# Reading an antibody interface on a c-type cytochrome

Target sequence: MAKKEPAPAAQPEPAPVAAPATAQPAGGGAELFVSKACSSCHGADANTPLMPAYPKLAGQNSQYLAQQMRDIKSGARNHGQTMVMKGVIAGVSDDEIQAIADWLGTL

Starting antibody Fv: VH: QVQLVESGGVVVQPGGSLRLSCAASGFTFDDDVMHWVRQAPGKGLEWVSLIMDILDYIHYSDSVKGRFTISRDNSKNSLYLQMNSLRTEDTALYYCAKIDFLSFAYMYFDAWGQGTLVTVSS VL: QSVLTQPPSASGTPGQRVTISCSGSSANIRYYFVNWYQHLPGTAPKLLIYSNDKRPSGVPDRFSGSKSGTSASLAISGLQSEDEADYYCAALEEGEPVVFGGGTKLTVL

Folding the sequences together gives this model.
């Protein structure tokens, strides 16, 4: 990995409840996209979906993508086609959602 | 228990047509992704087609596209394959197989039938 | 010709460990899950390994799967005579929901 980016914006958490020093979201986003089965429907490049009805995700706004995944997971976005994705996203944590979305936004 | 039973395989001449059926029981047929997979004599498994009602999605392998039509009748728990313009290379044992709806993203067949034999020869 | 390459045959004696390889590419194995099927001719194929390395209920733990890069492997430890069968890897291929390897005929000597 090329850059150890110091986290100058590291939030001052008095207790280490989150795993702040052990998280590797940037390198993990692409791997998570595969291991959490996102690639099966959206394509490995996030731009070649299995079905025409599935969106191309590559390069979309990271904050928008993270919110859409959270809305599907919570049920706030809930129509027939999202039922398949809700099952997949149920096993994806909020931190992992953000890592995937951040990676998607770099494409 | 989940069961898939294929029928309709017979000997047919090249250029002919044939319709295969697969009767399903023991699961919620309407939601699951149904597939046809075939095995030519002495060869390996070859995926043929899928149908998924919930996403309004049908897909065919290039080898059968334009000649075969997959369909289903959920009121009869039945899957069909209409095969037209048959060729000798379509000779195979045809399996019905399924993917559970909740596991669709993982793309594995959790149930298979025993197969029905189609022989295309003149 | 299969886009997933398996050896056409493999063999072993009872009690040995045998591995069956499945070589693919970035269009399939690298970015998509690998599944394995056991097929005894004259019977329905049976799911043996799913999602690279998971066993469905009823499959003995002597069967294991793994994946690295563009290749996957099925390992059978403690080989038994009833393991004599054809074995297929399968994966999603870009543009195709399912592609199978060419199959490996395993002989137990």
């Amino acid at each position: 990995m090329a850059k150890k980016e110091p986290a100058p914006a590291a939030q001052p958490e008095p207790a280490p409840v989150a795993a702040p020093a052990t998280a590797q979201p940037a390198g993990g986003g692409a791997e998570l996209f595969v291991s959490k089965a996102c690639s099966s429907c959206h394509g490995a490049d996030a731009n070649t979906p299995l079905m025409p009805a599935y969106p191309k995700l590559a390069g979309q706004n990271s904050q928008y993508l993270a919110q859409q995944m959270r809305d599907i997971k919570s049920g706030a976005r809930n129509h027939g086609q999202t039922m398949v994705m809700k099952g997949v996203i149920a096993g994806v944590s909020d931190d992992e959602i953000q890592a995937i979305a951040d990676w998607l936004g770099t494409l | 228990q989940v069961q898939l039973v294929e029928s309709g395989g017979v000997v047919v001449q090249p250029g002919g047509s044939l319709r295969l059926s697969c009767a399903a029981s023991g699961f919620t047929f309407d939601d699951d992704v149904m597939h046809w997979v075939r095995q030519a004599p002495g060869k390996g498994l070859e995926w043929v087609s899928l149908i998924m009602d919930i996403l309004d999605y049908i897909h065919y392998s290039d080898s059968v596209k334009g000649r075969f039509t997959i369909s289903r009748d959920n009121s009869k728990n039945s899957l069909y394959l209409q095969m037209n313009s048959l060729r000798t290379e379509d000779t195979a044992l045809y399996y019905c197989a399924k993917i559970d709806f909740l596991s669709f993203a993982y793309m594995y067949f959790d149930a298979w039938g025993q197969g029905t034999l189609v022989t295309v020869s003149s | 010709q299969s886009v997933l390459t398996q050896p056409p045959s493999a063999s072993g004696t009872p009690g040995q460990r045998v591995t069956i390889s499945c070589s693919g590419s970035s269009a399939n194995i690298r970015y998509y899950f690998v599944n394995w099927y056991q097929h005894l001719p004259g019977t329905a194929p049976k799911l043996l390994i799913y999602s690279n390395d998971k066993r469905p209920s009823g499959v003995p733990d002597r069967f294991s799967g793994s994946k690295s890069g563009t290749s996957a492997s099925l390992a059978i430890s403690g080989l038994q005579s009833e393991d004599e069968a054809d074995y297929y890897c399968a994966a999603l291929e870009e543009g195709e929901p399912v592609v199978f390897g060419g199959g490996t005929k395993l002989t137990v000597l």

The target was a c-type cytochrome from a gammaproteobacterium. The site combined helical residues between Val34 and Cys41 and between Gly80 and Val88 with loop residues including Ala37, Ala44, Leu50, Met51 and Tyr54. At the start, VH covered the Met51 and Val84 side, VL lay along Val34 to Ala44, and the two met around Ser40.

Numbering runs sequentially along each chain. Antibody residues carry a VH or VL label, and unlabelled residues belong to the target. Every structure and binding outcome here came from computation, not experiment. A script chose the substitutions, and each mutant was compared with the template, meaning the best design so far.

## The Met51 patch and the Ser40 loop

The first mutant was VH Y57I + VH F104L. VH Tyr57 had rested on Met51, and VH Phe104 on Cys41, Leu50, Met51 and Val84. Predicted affinity stayed about the same, and the template was kept. In a shifted pose, VH Ile57 still met Met51, while VH Leu104 only grazed Tyr54 and Val84. The contacts did not explain why losing so much packing cost so little.

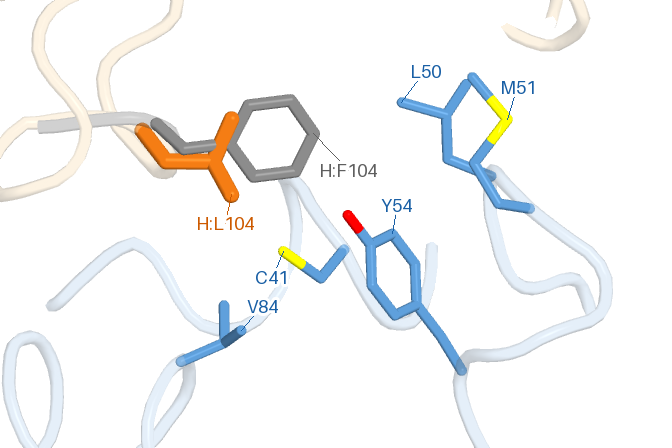
VH F104L near Cys41, Leu50, Met51, Tyr54 and Val84, with the old side chain gray, the new one orange and target residues blue. The close-ups each come from a single predicted structure, whose polar contacts are dashed; the text counts only contacts that most of the models share.

VH Y106V + VL Y32V replaced two tyrosines. VH Tyr106 had covered Ala37, while VL Tyr32 had lain against Ser39 and Ser40 and hydrogen-bonded to the Ala44 backbone. Predicted affinity decreased sharply, and no reliable pose emerged. Valine has neither tyrosine's reach nor its hydroxyl, so either substitution could have removed an anchor.

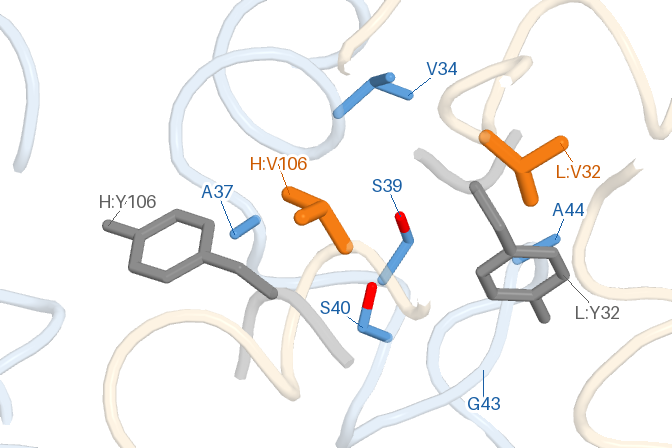
VL Y32V + VH Y106V, with Ala37, Ser39, Ser40 and Ala44.

In VH L55Q + VH F109L, the outgoing VH Leu55 had touched Met51, Tyr54, Gln81 and Val84, whereas VH Phe109 had no consistent target contact. Predicted affinity increased, making this the new template. VH Gln55 kept Met51, Gln81 and Val84 and added a hydrogen bond to the Gly80 backbone. As the pose moved, VH Ile54 reached Met83 and VH Phe104 left Cys41 and Met51. Glutamine can pack with its stem and bond with its tip, a plausible advantage here, although VH Leu109 may have helped from outside the interface.

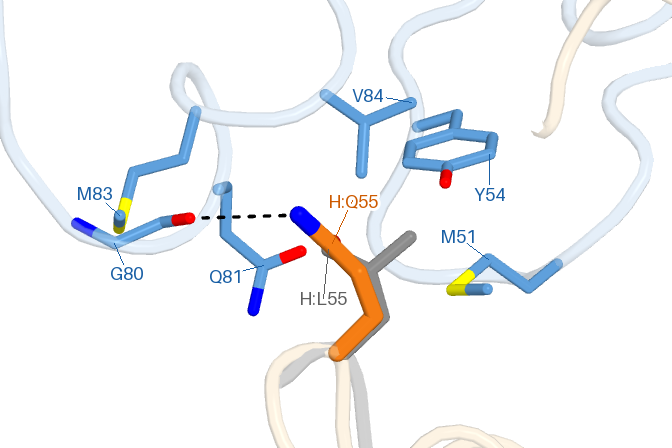
VH L55Q near Met51, Gly80, Gln81 and Val84, with the old binder laid onto the new pose.

## Around Ala37, Ser39 and Ser40

VH A105N + VL Y31N changed two residues that bonded through backbone atoms, VH Ala105 to Ser40 and VL Tyr31 to Ser39. The tyrosine had also leaned on Ala44. The result was a large decrease in predicted affinity, with no dependable model of the complex. Asparagine can make the same backbone bonds, so the trouble may have been lost ring packing or added polar bulk beside Ser40.

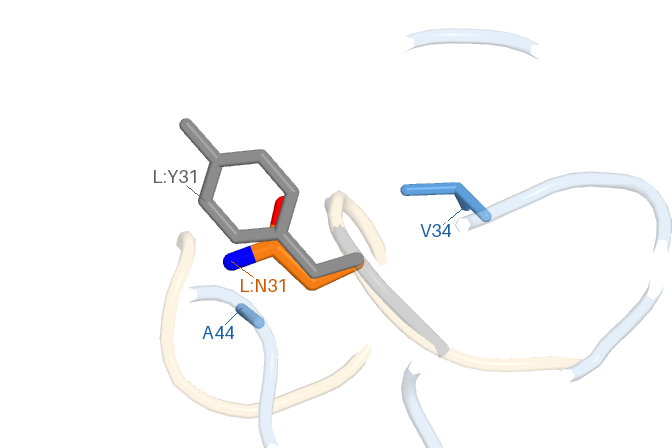
VL Y31N near Val34 and Ala44, with the mutant laid onto the earlier design's pose.

VH A105P + VH Y108P put prolines into CDR-H3, replacing the alanine bonded to Ser40 and a tyrosine with no stable target contact. Predicted affinity decreased. Yet in the altered pose, VH Pro105 kept the backbone bond and touched Cys41, Val84 and Val88, and VH Phe104 regained Cys41 and Met51. VH Pro108 stayed off the target. The prolines may have strained the loop, since the contacts alone suggested no penalty.

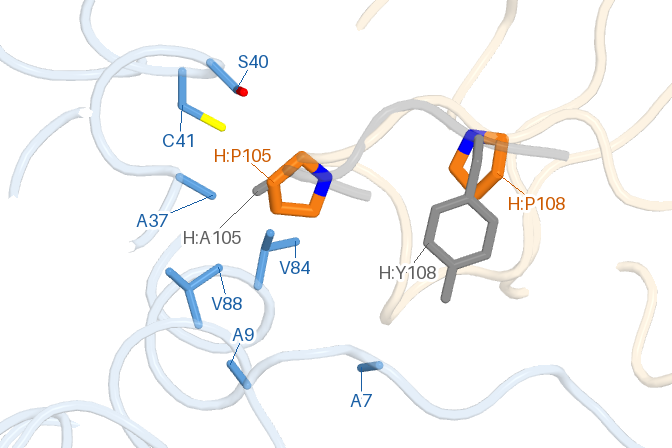
VH A105P + VH Y108P, with Ala37, Ser40, Cys41, Val84 and Val88.

The next mutant, VH Y57W + VL F33L, altered both sides of the site. VH Tyr57 had been lying on Leu50 and Met51, and VL Phe33 on Ser35 and Ala37. Predicted affinity rose, and both substitutions entered the template. The pose shifted, but each new residue kept its predecessor's partners. Tryptophan may have covered the hydrophobic pair more fully, or leucine may have fitted better against the small residues.

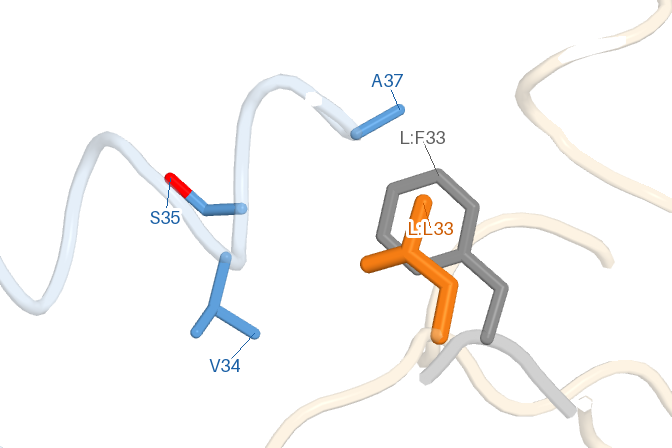
VL F33L beside Val34, Ser35 and Ala37.

VH F104W + VH A105H enlarged the phenylalanine on Leu50 and Val84 and the alanine at Ser40. This time predicted affinity decreased. VH Trp104 added Cys41, and VH His105 added Ala37 and Val88 while keeping its backbone bond. VH Gln55 gained hydrogen bonds to Tyr54 and Gln81, and VL Leu33 reached Val34, but VH Phe101 lost Met83. That loss, or the cost of burying a polar histidine, may have outweighed the gains.

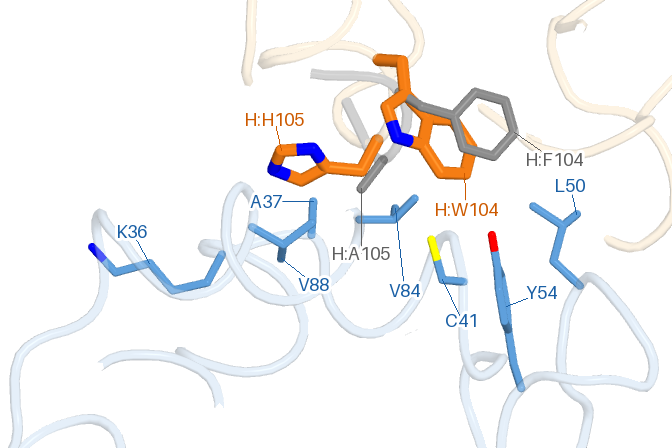
VH F104W + VH A105H among Ala37, Cys41, Leu50, Val84 and Val88.

VH A105S + VL Y32L replaced the same alanine along with the tyrosine that spanned Ser39, Ser40 and Ala44. Predicted affinity fell steeply, and the antibody could not be placed with confidence. Leucine cannot reproduce a tyrosine hydroxyl's bond to the Ala44 backbone, making it a likely suspect, though the serine could also have contributed.

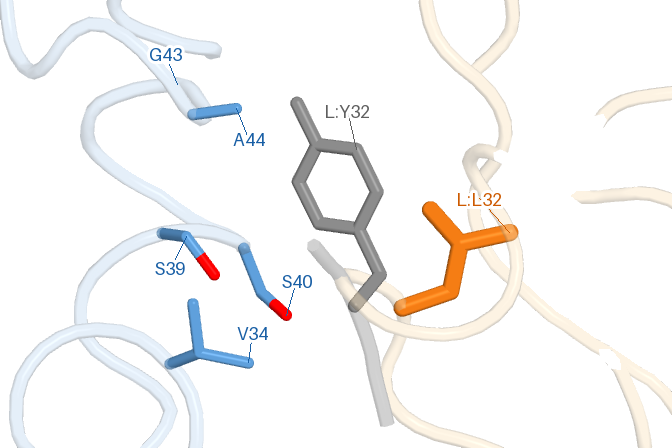
VL Y32L with Ser39, Ser40, Gly43 and Ala44.

## The CDR3 loops and Leu50

Neither residue replaced in VH S103R + VL P97F had been in regular contact with the target. Predicted affinity increased, and the mutant became the template. With a change in pose, VL Phe97 reached Leu50, while VH Arg103 found no lasting partner. Extra hydrophobic cover for Leu50 was the simplest explanation, but indirect effects of adding arginine or removing proline remained possible.

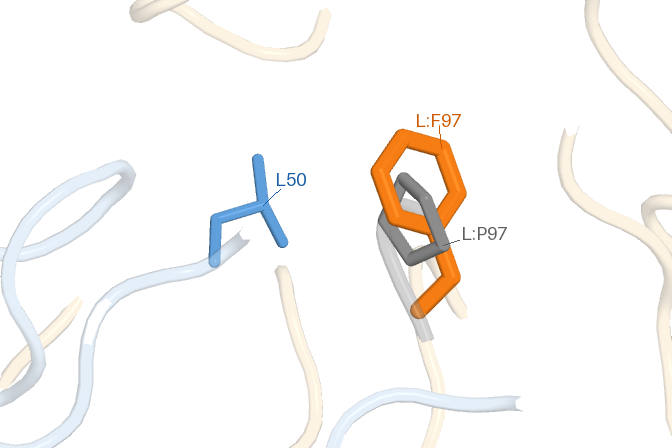
VL P97F and Leu50, with the old binder laid onto the new pose.

VH F104L + VH Y106M removed the rings that sat on Leu50 and Val84 and on Ala37, respectively. A large decrease in predicted affinity followed. VH Leu104 retained only Val84, and VH Met106 stayed on Ala37. The pose shifted, bringing VL Tyr31 to Val34, but VH Ile54 lost Met83 and VH Gln55 lost both Val84 and its Gly80 bond. The rings may have been holding CDR-H2 in register. Because VH F104L had been tolerated earlier, the methionine or the changed template probably mattered.

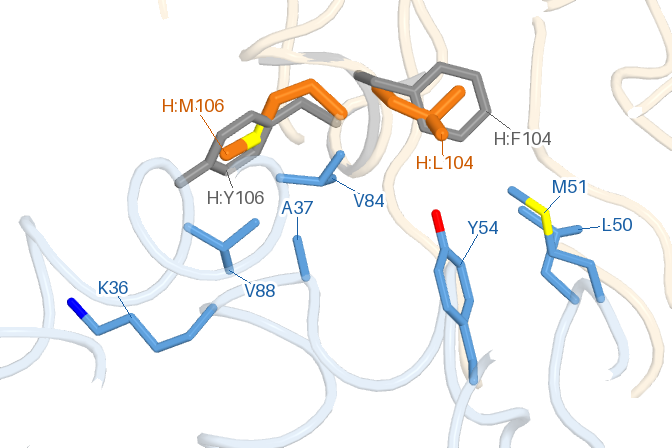
VH F104L + VH Y106M, with Ala37, Leu50, Met51 and Val84.

## CDR-H2 and the VL side

VH Q55L + VH W57Y restored two starting residues. VH Gln55 had contacted Met51, Tyr54 and Val84 and bonded to the Gly80 backbone, and VH Trp57 had covered Leu50 and Met51. Predicted affinity decreased greatly. In the new pose, VH Leu55 lay on Ala53 and Tyr54, and VH Tyr57 on Met51 and Pro52. The loop had apparently slid off its Gly80 anchor, supporting the value of the glutamine and tryptophan as a pair.

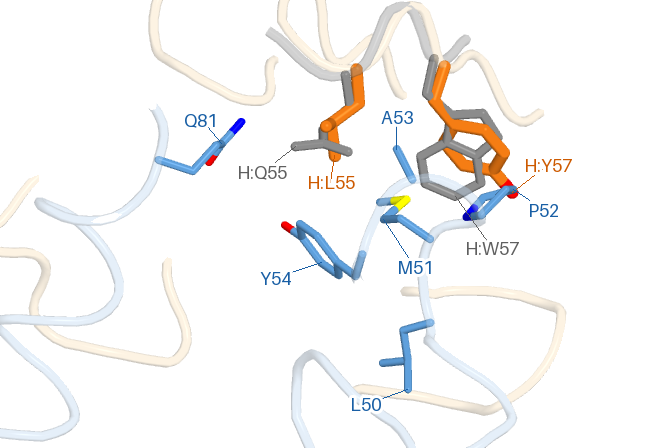
VH Q55L + VH W57Y near Leu50 through Tyr54, with the old binder laid onto the new pose.

VH Q55Y + VH F101V exchanged that Gly80-bonded glutamine and a phenylalanine resting on Met83 and Val84. Predicted affinity dropped a long way. VH Tyr55 touched Met51, Gln81 and Val84 and bonded to the Gln81 backbone instead, while VH Val101 kept only Met83. The accompanying shift brought VH Met52 onto Met51 and cost VL Tyr32 its packing on Ala44. A bulkier residue at one position and a shorter one at the other may have tilted the antibody.

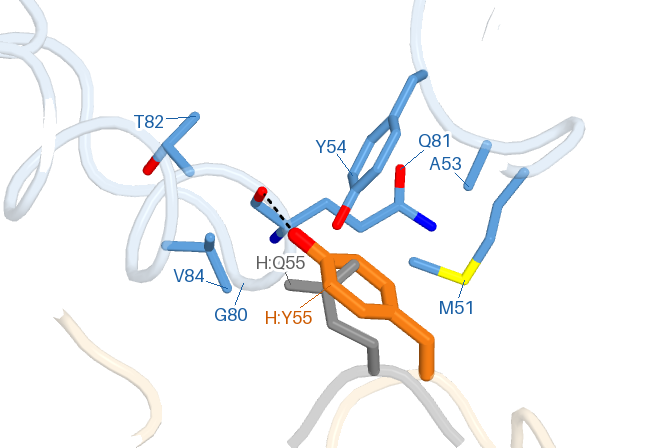
VH Q55Y among Met51, Gly80, Gln81 and Val84.

In VH H59M + VL Y32L, the histidine had no persistent target contact, and the tyrosine had held Ser39, Ser40 and the Ala44 backbone. Predicted affinity decreased sharply, leaving no trustworthy pose. Every replacement of VL Tyr32 had ended this way despite different accompanying substitutions, which strongly suggested that it was an anchor.

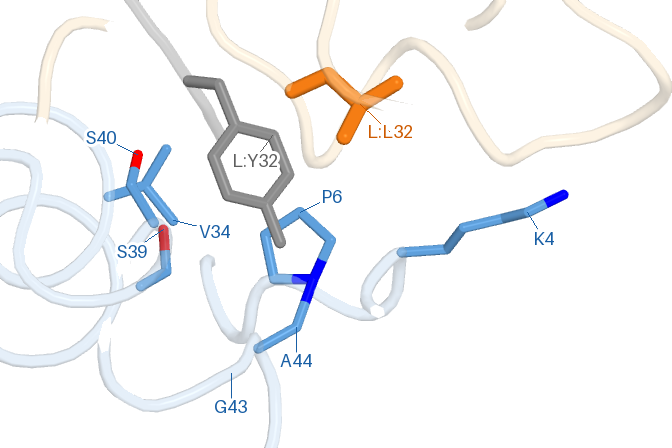
VL Y32L near Val34, Ser39, Ser40 and Ala44.

VH Q55D + VL R30V replaced the glutamine bridging Met51, Tyr54, Val84 and Gly80, plus an arginine that just brushed Val34. Predicted affinity went down. The pose moved, and VH Asp55 touched Met51, Tyr54 and Gln81, hydrogen-bonding to Tyr54 but losing Gly80 and Val84. VL Val30 likewise only skimmed Val34. Aspartate is shorter than glutamine and normally cannot donate a hydrogen bond to a backbone carbonyl, which may explain the decline.

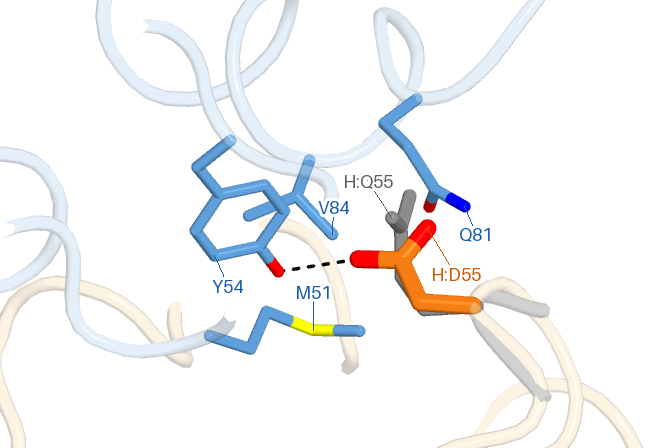
VH Q55D near Met51, Tyr54, Gln81 and Val84, with the old binder laid onto the new pose.

VL L33Y + VL G95L enlarged the leucine on Ser35 and Ala37 and a glycine with no consistent target contact. Predicted affinity decreased heavily, and the modelled pose was unreliable. Phenylalanine had fitted at VL position 33, so a ring alone was an unlikely cause. The added hydroxyl may have crowded the site, or CDR-L3 may have needed glycine's flexibility.

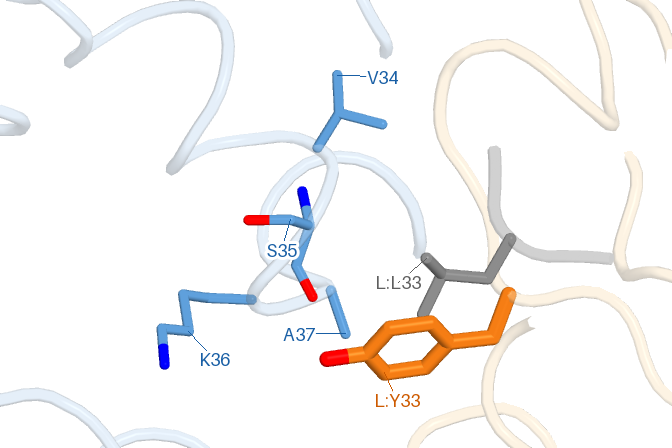
VL L33Y near Val34, Ser35, Lys36 and Ala37, with the mutant laid onto the earlier design's pose.

## The whole interface

The best design carried VH L55Q + VH Y57W + VH S103R + VH F109L + VL F33L + VL P97F. Its predicted affinity was far above that of the starting antibody, and its interface was modelled with confidence.

Final sequence: VH: QVQLVESGGVVVQPGGSLRLSCAASGFTFDDDVMHWVRQAPGKGLEWVSLIMDIQDWIHYSDSVKGRFTISRDNSKNSLYLQMNSLRTEDTALYYCAKIDFLRFAYMYLDAWGQGTLVTVSS VL: QSVLTQPPSASGTPGQRVTISCSGSSANIRYYLVNWYQHLPGTAPKLLIYSNDKRPSGVPDRFSGSKSGTSASLAISGLQSEDEADYYCAALEEGEFVVFGGGTKLTVL

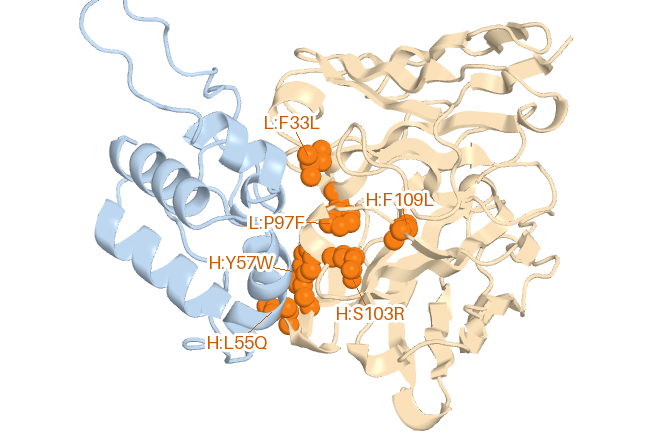
The final complex, with the target pale blue, the antibody pale orange and side chains that differ from the start as orange spheres.

All substitutions came in pairs, so preferences at single positions remain inferences. On the hydrophobic side, the predictions favored broad rings: VH Trp57 on Leu50 and Met51, VH Phe104 on Leu50 and Val84, VL Phe97 on Leu50, and VH Phe101 on Met83 and Val84. Between them, VH position 55 did best with glutamine, long enough to pack and still bond to the Gly80 backbone.

On the serine-rich side, they favored tyrosines at VL positions 31 and 32 along Ser39, Ser40 and Ala44, with VH Tyr106 and VL Leu33 over Ala37 and a small VH Ala105 bonded through its backbone to Ser40. They argued most consistently against aliphatic replacements for VL Tyr32 and against anything larger than alanine at VH position 105, even when the larger residue touched more of the target.